# Side-chain substitutions in a minibinder against a bacterial porin family protein

The target was a porin family protein from bacteria.

Target sequence: MFKKICLTALSAVSVFAMHSAEVNVNNSDLELSARLDMGQFSDNIEPDTIFLGAKYLNADERHSDVRSIDDYQELNFLMQREVSTDFRLGIGAKLNHTKDFVSIPFGVEVVYKLPVTSIIPFYVGASLYAAPEVLSLDKADSFLEYRVTLEAEVIQNAFITAGYRHMDTNYERGDVEYNESLYFGLKVLF

Starting binder sequence: SPPNLSPRQQRILDKQQRLFYDAFGKVIEAYGSGSREARLRLADQMAYSIGVTFADLFAPVED

Structure prediction before any mutation:
Amino acid sequence: MFKKICLTALSAVSVFAMHSAEVNVNNSDLELSARLDMGQFSDNIEPDTIFLGAKYLNADERHSDVRSIDDYQELNFLMQREVSTDFRLGIGAKLNHTKDFVSIPFGVEVVYKLPVTSIIPFYVGASLYAAPEVLSLDKADSFLEYRVTLEAEVIQNAFITAGYRHMDTNYERGDVEYNESLYFGLKVLF
Amino acid sequence: SPPNLSPRQQRILDKQQRLFYDAFGKVIEAYGSGSREARLRLADQMAYSIGVTFADLFAPVED
């Protein structure tokens, strides 16, 4: 049963290529992420350019500077292009939520495929998103998130990830470092 | 090597390229100058880009 489920999932990934799902973990946090390639659903949209996604982070106070935090939910939109050989640039928007906090950050993402010197392709990624006070709702005053990742495609369309994230959910009453941590993960394209 | 594109495919590519680089310019303005007006212009551009995406997603094939 498990082998048939895995084979079916791999087959679906090879047909659709560019949808993604990620699971990222560390000693106390769980992060789930998915992005759907809108070009796979409409002939009016070029594939590999526009994505809609969702993210869920079950974070622990161990990686925060306060004693109590709630889970984090996010919807995201990304426009991306390969702007030079092996270099992708994305411009994105998010709608995010945690306890008494809603914001609409905007930002950039970059991914660089490292020059091939090995059998396994490696990618370095970075992202930066911020929401100023005018785009912060409820009790939010600002949001800042940045990430750096290293990914290795160990099987076709399956990646092992090592990453660093820093997330500030700053409130009107005081600034909160929501999460600063290293993580490891698995990403599949489908 | 660039493929030969139909006129429709070229219009789609041009549109998505304009959305991308307009948004990129607005990001540079918003975080370069830091002004409230520049941040609101970025927000307007991104809302427009999202709106166009949903319109394209559910529209009939464009000529």

All structures and binding effects here were predicted rather than measured, and experiments might show otherwise.

## The end of the binder's second helix

D56N made the starting design a far poorer predicted binder. The binder's Asp56 had rested against target Asn44 and Ile45, with backbone hydrogen bonds to Ser42 and Asn44. The variant could not be placed reliably on the target. Asparagine keeps roughly the same shape, so the lost charge may have mattered, although the contacts did not show how.

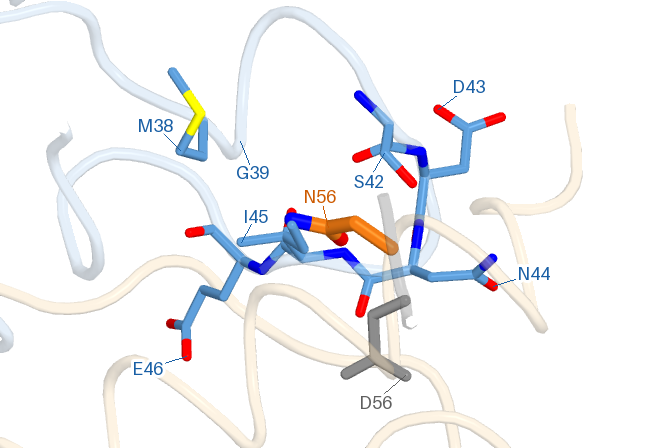
D56N overlaid on the earlier pose, with the old side chain gray, the new one orange and target residues, including Ser42, Asn44 and Ile45, blue. Each close-up shows one of several predicted models, with close polar atoms joined by dashes; the description keeps to bonds found in a majority of the models.

With P60R, predicted affinity fell far below that of the start. Pro60, in the loop after the binder's second helix, had shared a backbone hydrogen bond with target Asn44. No dependable pose emerged with arginine, perhaps because proline's rigid ring had helped shape that loop.

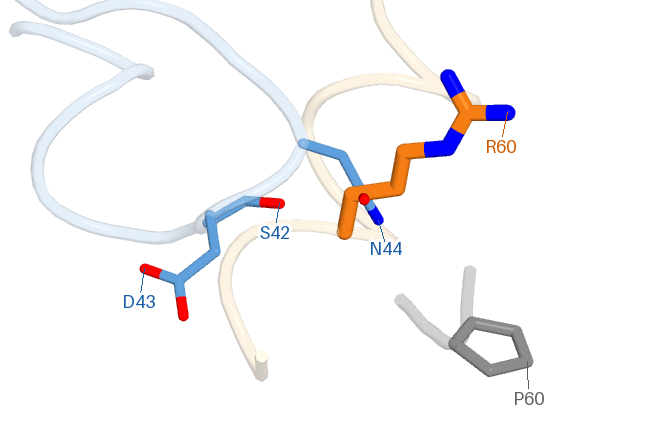
P60R overlaid on the earlier pose, beside target Ser42, Asp43 and Asn44.

## The hydrophobic face and its neighbouring loop

The design combining A23V and I50G scored far below the start. Ala23, in the binder's first helix, had touched target Ile91, while the binder's Ile50, in the second, had met target Phe77. The new binding mode was uncertain. Valine may have crowded its site, or glycine may have cost packing and helix stability, but neither was tested alone.

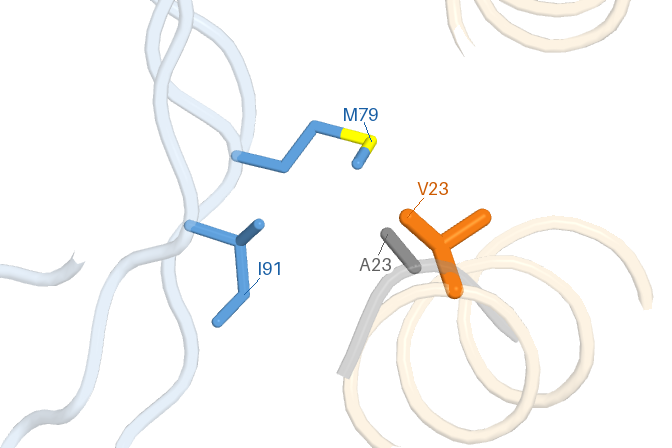
A23V overlaid on the earlier pose, near target Met79 and Ile91.

Together, T53Y and L57A made the modelled interaction much weaker than the start's. In the second helix, Tyr53 kept threonine's contacts with target Ile50 and Phe77 and added Met79. Ala57 retained target Ile45 and gained a backbone hydrogen bond to Ser42, but lost Phe41. Hydrogen bonds from the binder's Arg8 and Gln16 were also lost or rearranged, so the disturbance reached the other helix.

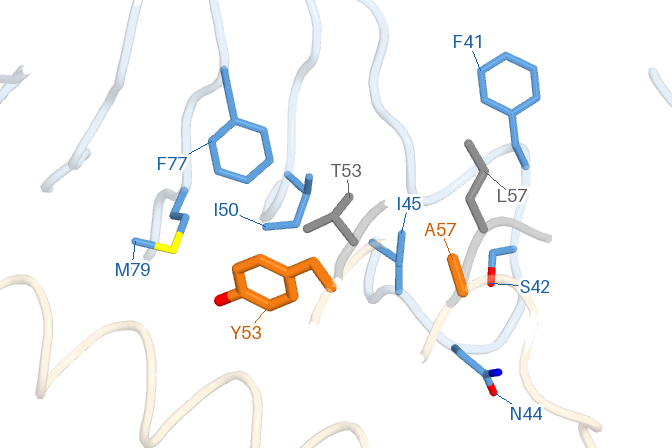
T53Y and L57A among target residues including Phe41, Ile45, Ile50, Phe77 and Met79.

The F24S design was predicted to bind much more weakly than the start. Phe24, in the first helix, had covered Leu89 and Ile91 on a target strand. A small, polar serine probably could not replace that hydrophobic cover, and its placement was unreliable.

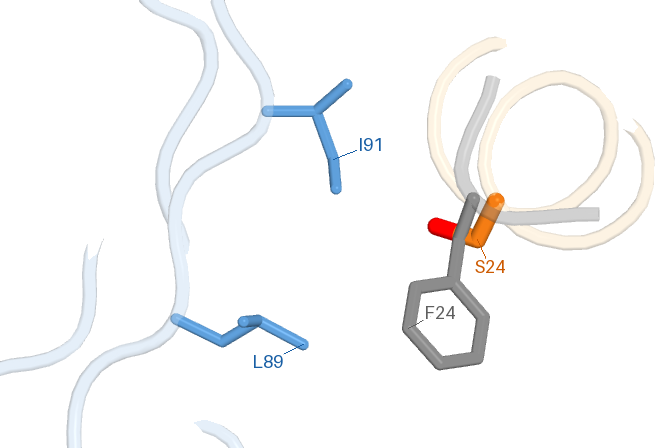
F24S overlaid on the earlier pose, facing target Leu89 and Ile91.

D56P also scored far below the start. The binder adopted a different pose, in which Pro56 lay against target Phe122 instead of the loop around Asn44. Proline lacks a backbone NH and may have distorted the helix. Like asparagine, it also removed the negative charge.

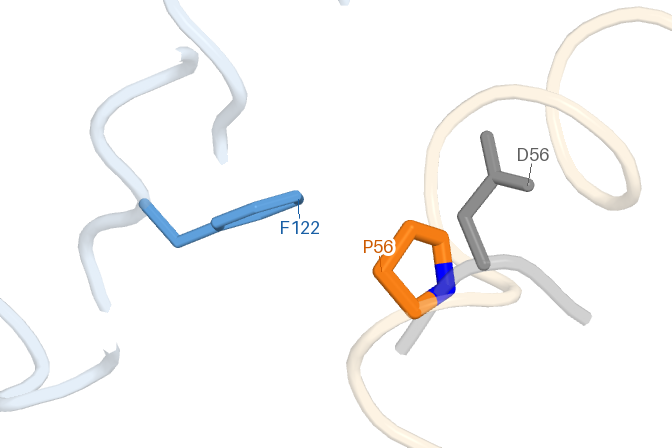
D56P near target Phe122, with the old binder overlaid on the new pose.

L57A alone sharply decreased predicted affinity relative to the start. The binder's Leu57 had reached target Phe41 and Ile45, and alanine gave no trustworthy pose, plausibly because it was too short to fill that space. This substitution could therefore account for the earlier pair's decline, leaving the effect of T53Y unknown.

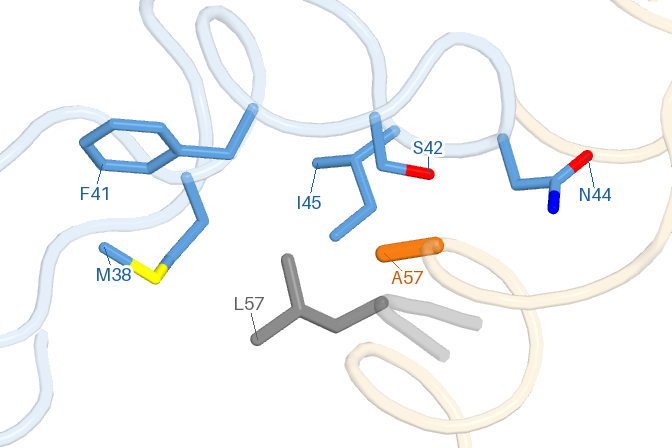
L57A overlaid on the earlier pose, near target Met38, Phe41 and Ile45.

I50F produced a far poorer predicted binder than the start. The binder's Ile50 had leaned on target Phe77, but the variant had no well-defined pose. Although aromatic rings often pair favorably, this site may have suited isoleucine's particular size and shape.

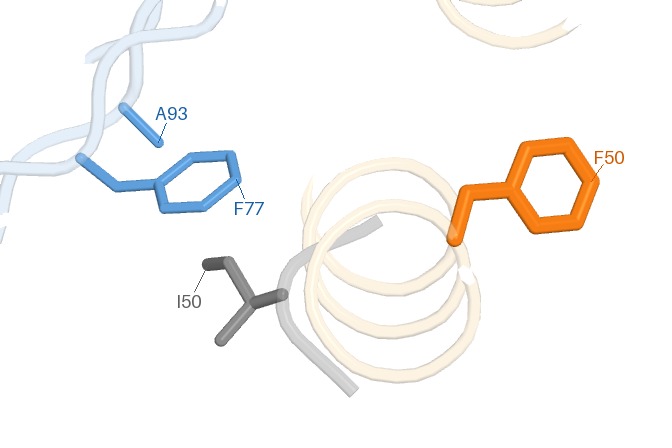
I50F overlaid on the earlier pose, beside target Phe77 and Ala93.

## The target's sheet and its borders at Arg81 and Val134

After R36K, the modelled interaction was much weaker than the start's. Arg36, early in the binder's second helix, had contacted target Val134, whereas the lysine design could not be positioned with confidence. Both side chains are positive, and the contacts did not explain so large a drop.

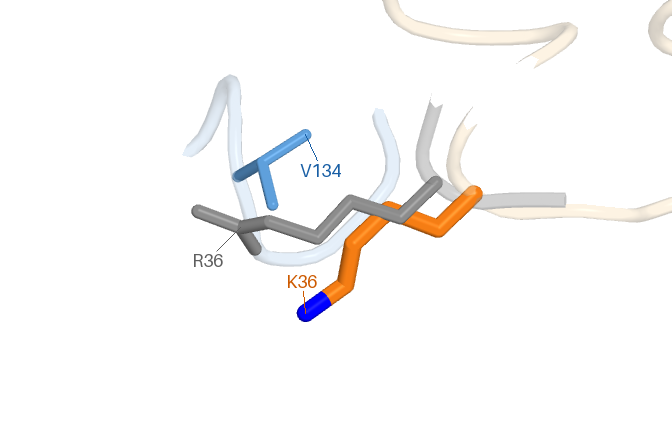
R36K beside target Val134.

Pairing Q17R with A43L put the design far below the start in predicted affinity. Gln17, in the first helix, had lain against target Arg81, and Ala43, in the second, against target Phe106 and Leu135. The new pose was doubtful. Repulsion between arginines or crowding by leucine could each have contributed.

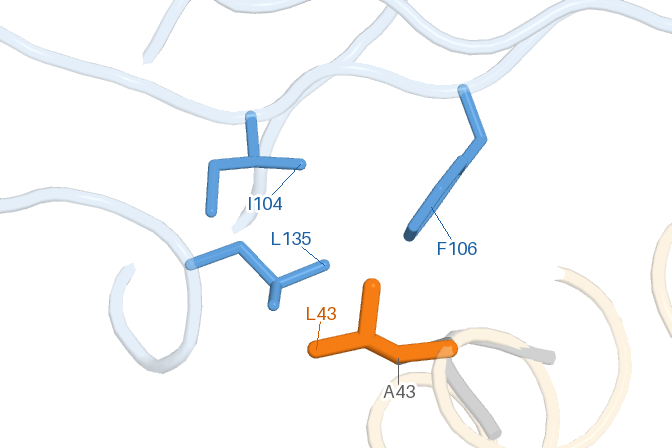
A43L overlaid on the earlier pose, near target Ile104, Phe106 and Leu135.

The Q17K design was predicted to bind far more weakly than the start. It replaced the neutral neighbour of target Arg81 with a positive one and yielded no reliable pose. As a single substitution, it gave more direct support to the idea of charge repulsion here.

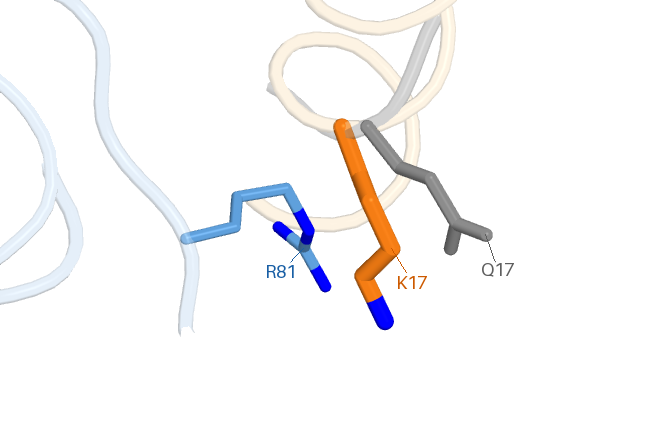
Q17K overlaid on the earlier pose, beside target Arg81.

R36D increased predicted affinity over the start, and this design became the running best. The binder's Asp36 touched target Val134 just as arginine had, so the contacts offered no explanation. One possibility is that an acidic side chain suited the helix's amino-terminal end, where negative charge is generally stabilizing.

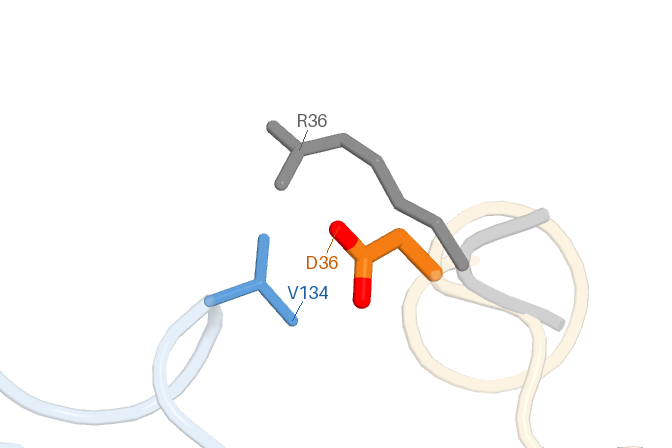
R36D beside target Val134.

Added to the R36D design, M46R made the modelled interaction far weaker. Met46, midway along the second helix, had nestled among target Phe77, Met79, Ile91, Gly92, Ala93 and Phe106. Arginine left the pose unresolved, probably because burying a charge against this nonpolar sheet was costly.

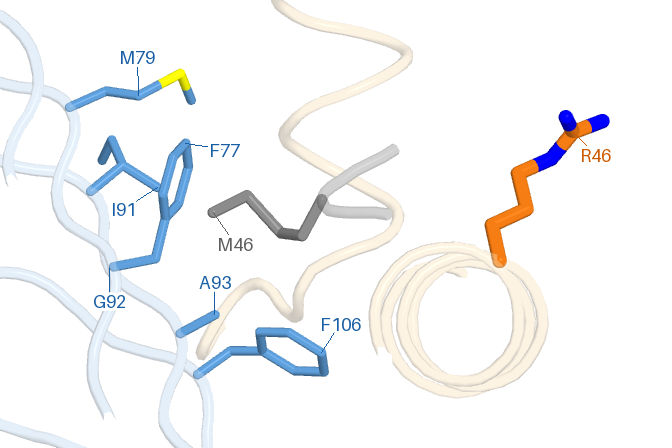
M46R overlaid on the earlier pose, among target residues including Phe77, Met79, Ile91 and Phe106.

Q17W scored far below the running best. Trp17 still lay against target Arg81, but the binder's adjacent Gln16 lost its hydrogen bonds to target Thr49 and the backbone of Glu46. The bulky ring may have kept its own contact at its neighbour's expense.

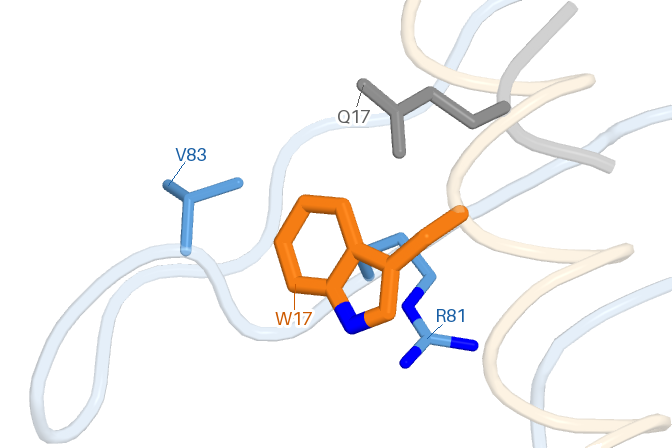
Q17W near target Arg81 and Val83.

With L13H, the design was predicted to bind more tightly than the running best, and the substitution was carried forward with R36D. Leu13, in the first helix, had simply rested on target Glu46. Histidine kept that contact and formed hydrogen bonds to target Glu46 and Arg81, which likely suited this charged patch better. Elsewhere, the binder's Ile12 gained contact with target Ile45, while its Tyr31 lost target Ala130.

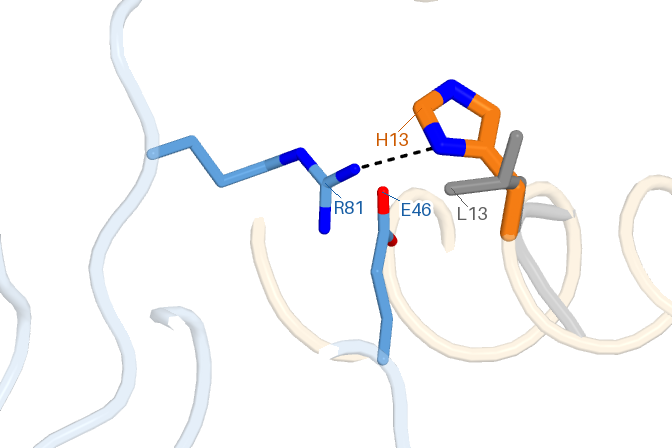
L13H near target Glu46 and Arg81.

L19G left predicted affinity about level with the running best and was not kept. Leucine and glycine alike only grazed target Met79, which suggested that this first-helix side chain contributed little to the interface.

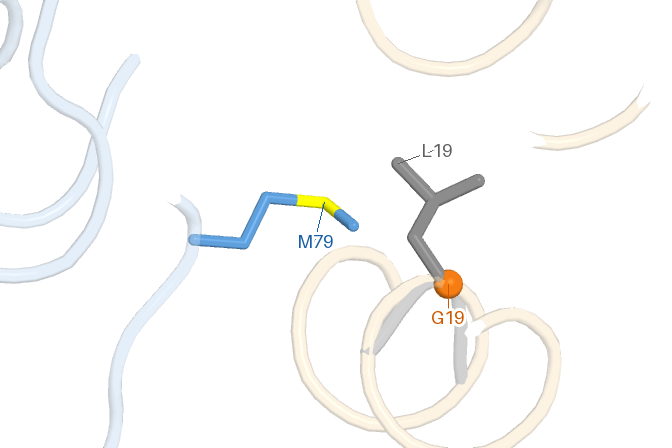
L19G near target Met79.

Q17D and R39W together gave a better predicted binder than the running best, and both were kept. Asp17 turned glutamine's contact with target Arg81 into a salt bridge. In the second helix, Arg39 had met only target Pro132, whereas Trp39 also spread across Phe106, Ala130 and Leu135. The binder's Tyr31 picked up target Gly107 and regained Ala130. Charge pairing and broader hydrophobic cover were both plausible causes, but neither substitution was isolated.

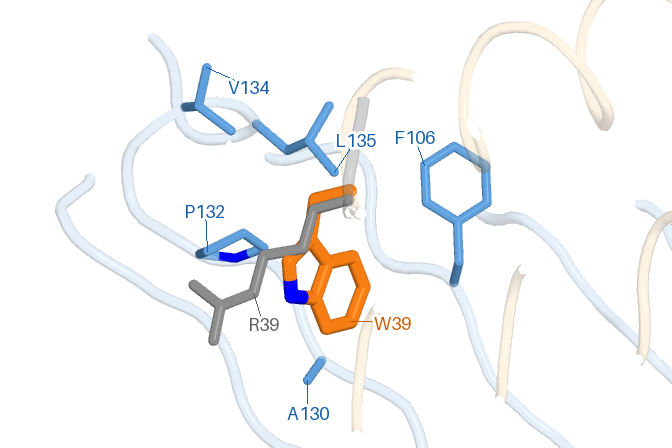
R39W among target Phe106, Ala130, Pro132, Val134 and Leu135.

## The interface as a whole

The best design overall carried L13H, Q17D, R36D and R39W, and was predicted to bind far more tightly than the start.

Final binder sequence: SPPNLSPRQQRIHDKQDRLFYDAFGKVIEAYGSGSDEAWLRLADQMAYSIGVTFADLFAPVED

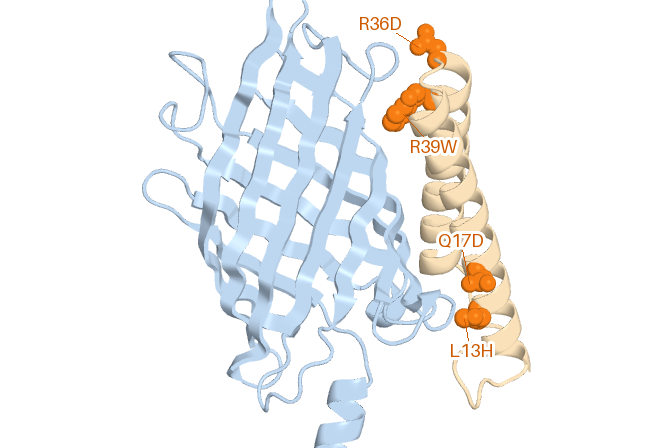
The final complex, with the target pale blue, the binder pale orange and side chains that differ from the start as orange spheres.

The predictions favored a closely fitted hydrophobic face against the target's sheet, centred on the binder's Phe20, Phe24 and Met46 and flanked by its Ile50 and Leu57. Phe20 was never varied, so its role was inferred from contacts alone. The best design also had alanines at 23 and 43 and a broad aromatic ring at 39, though these positions were changed only in pairs.

At the borders, the predictions favored polar binder residues: histidine at 13 near target Glu46, Gln16 with its hydrogen bonds intact, and aspartate at 36 and 56. Aspartate at 17 complemented target Arg81, and proline was preferred to arginine at binder position 60.

The changes to avoid in the binder, by these predictions, were positive charge or a bulky ring at 17, arginine at 46, lysine at 36, small side chains at 24 or 57, phenylalanine at 50, and asparagine or proline at 56.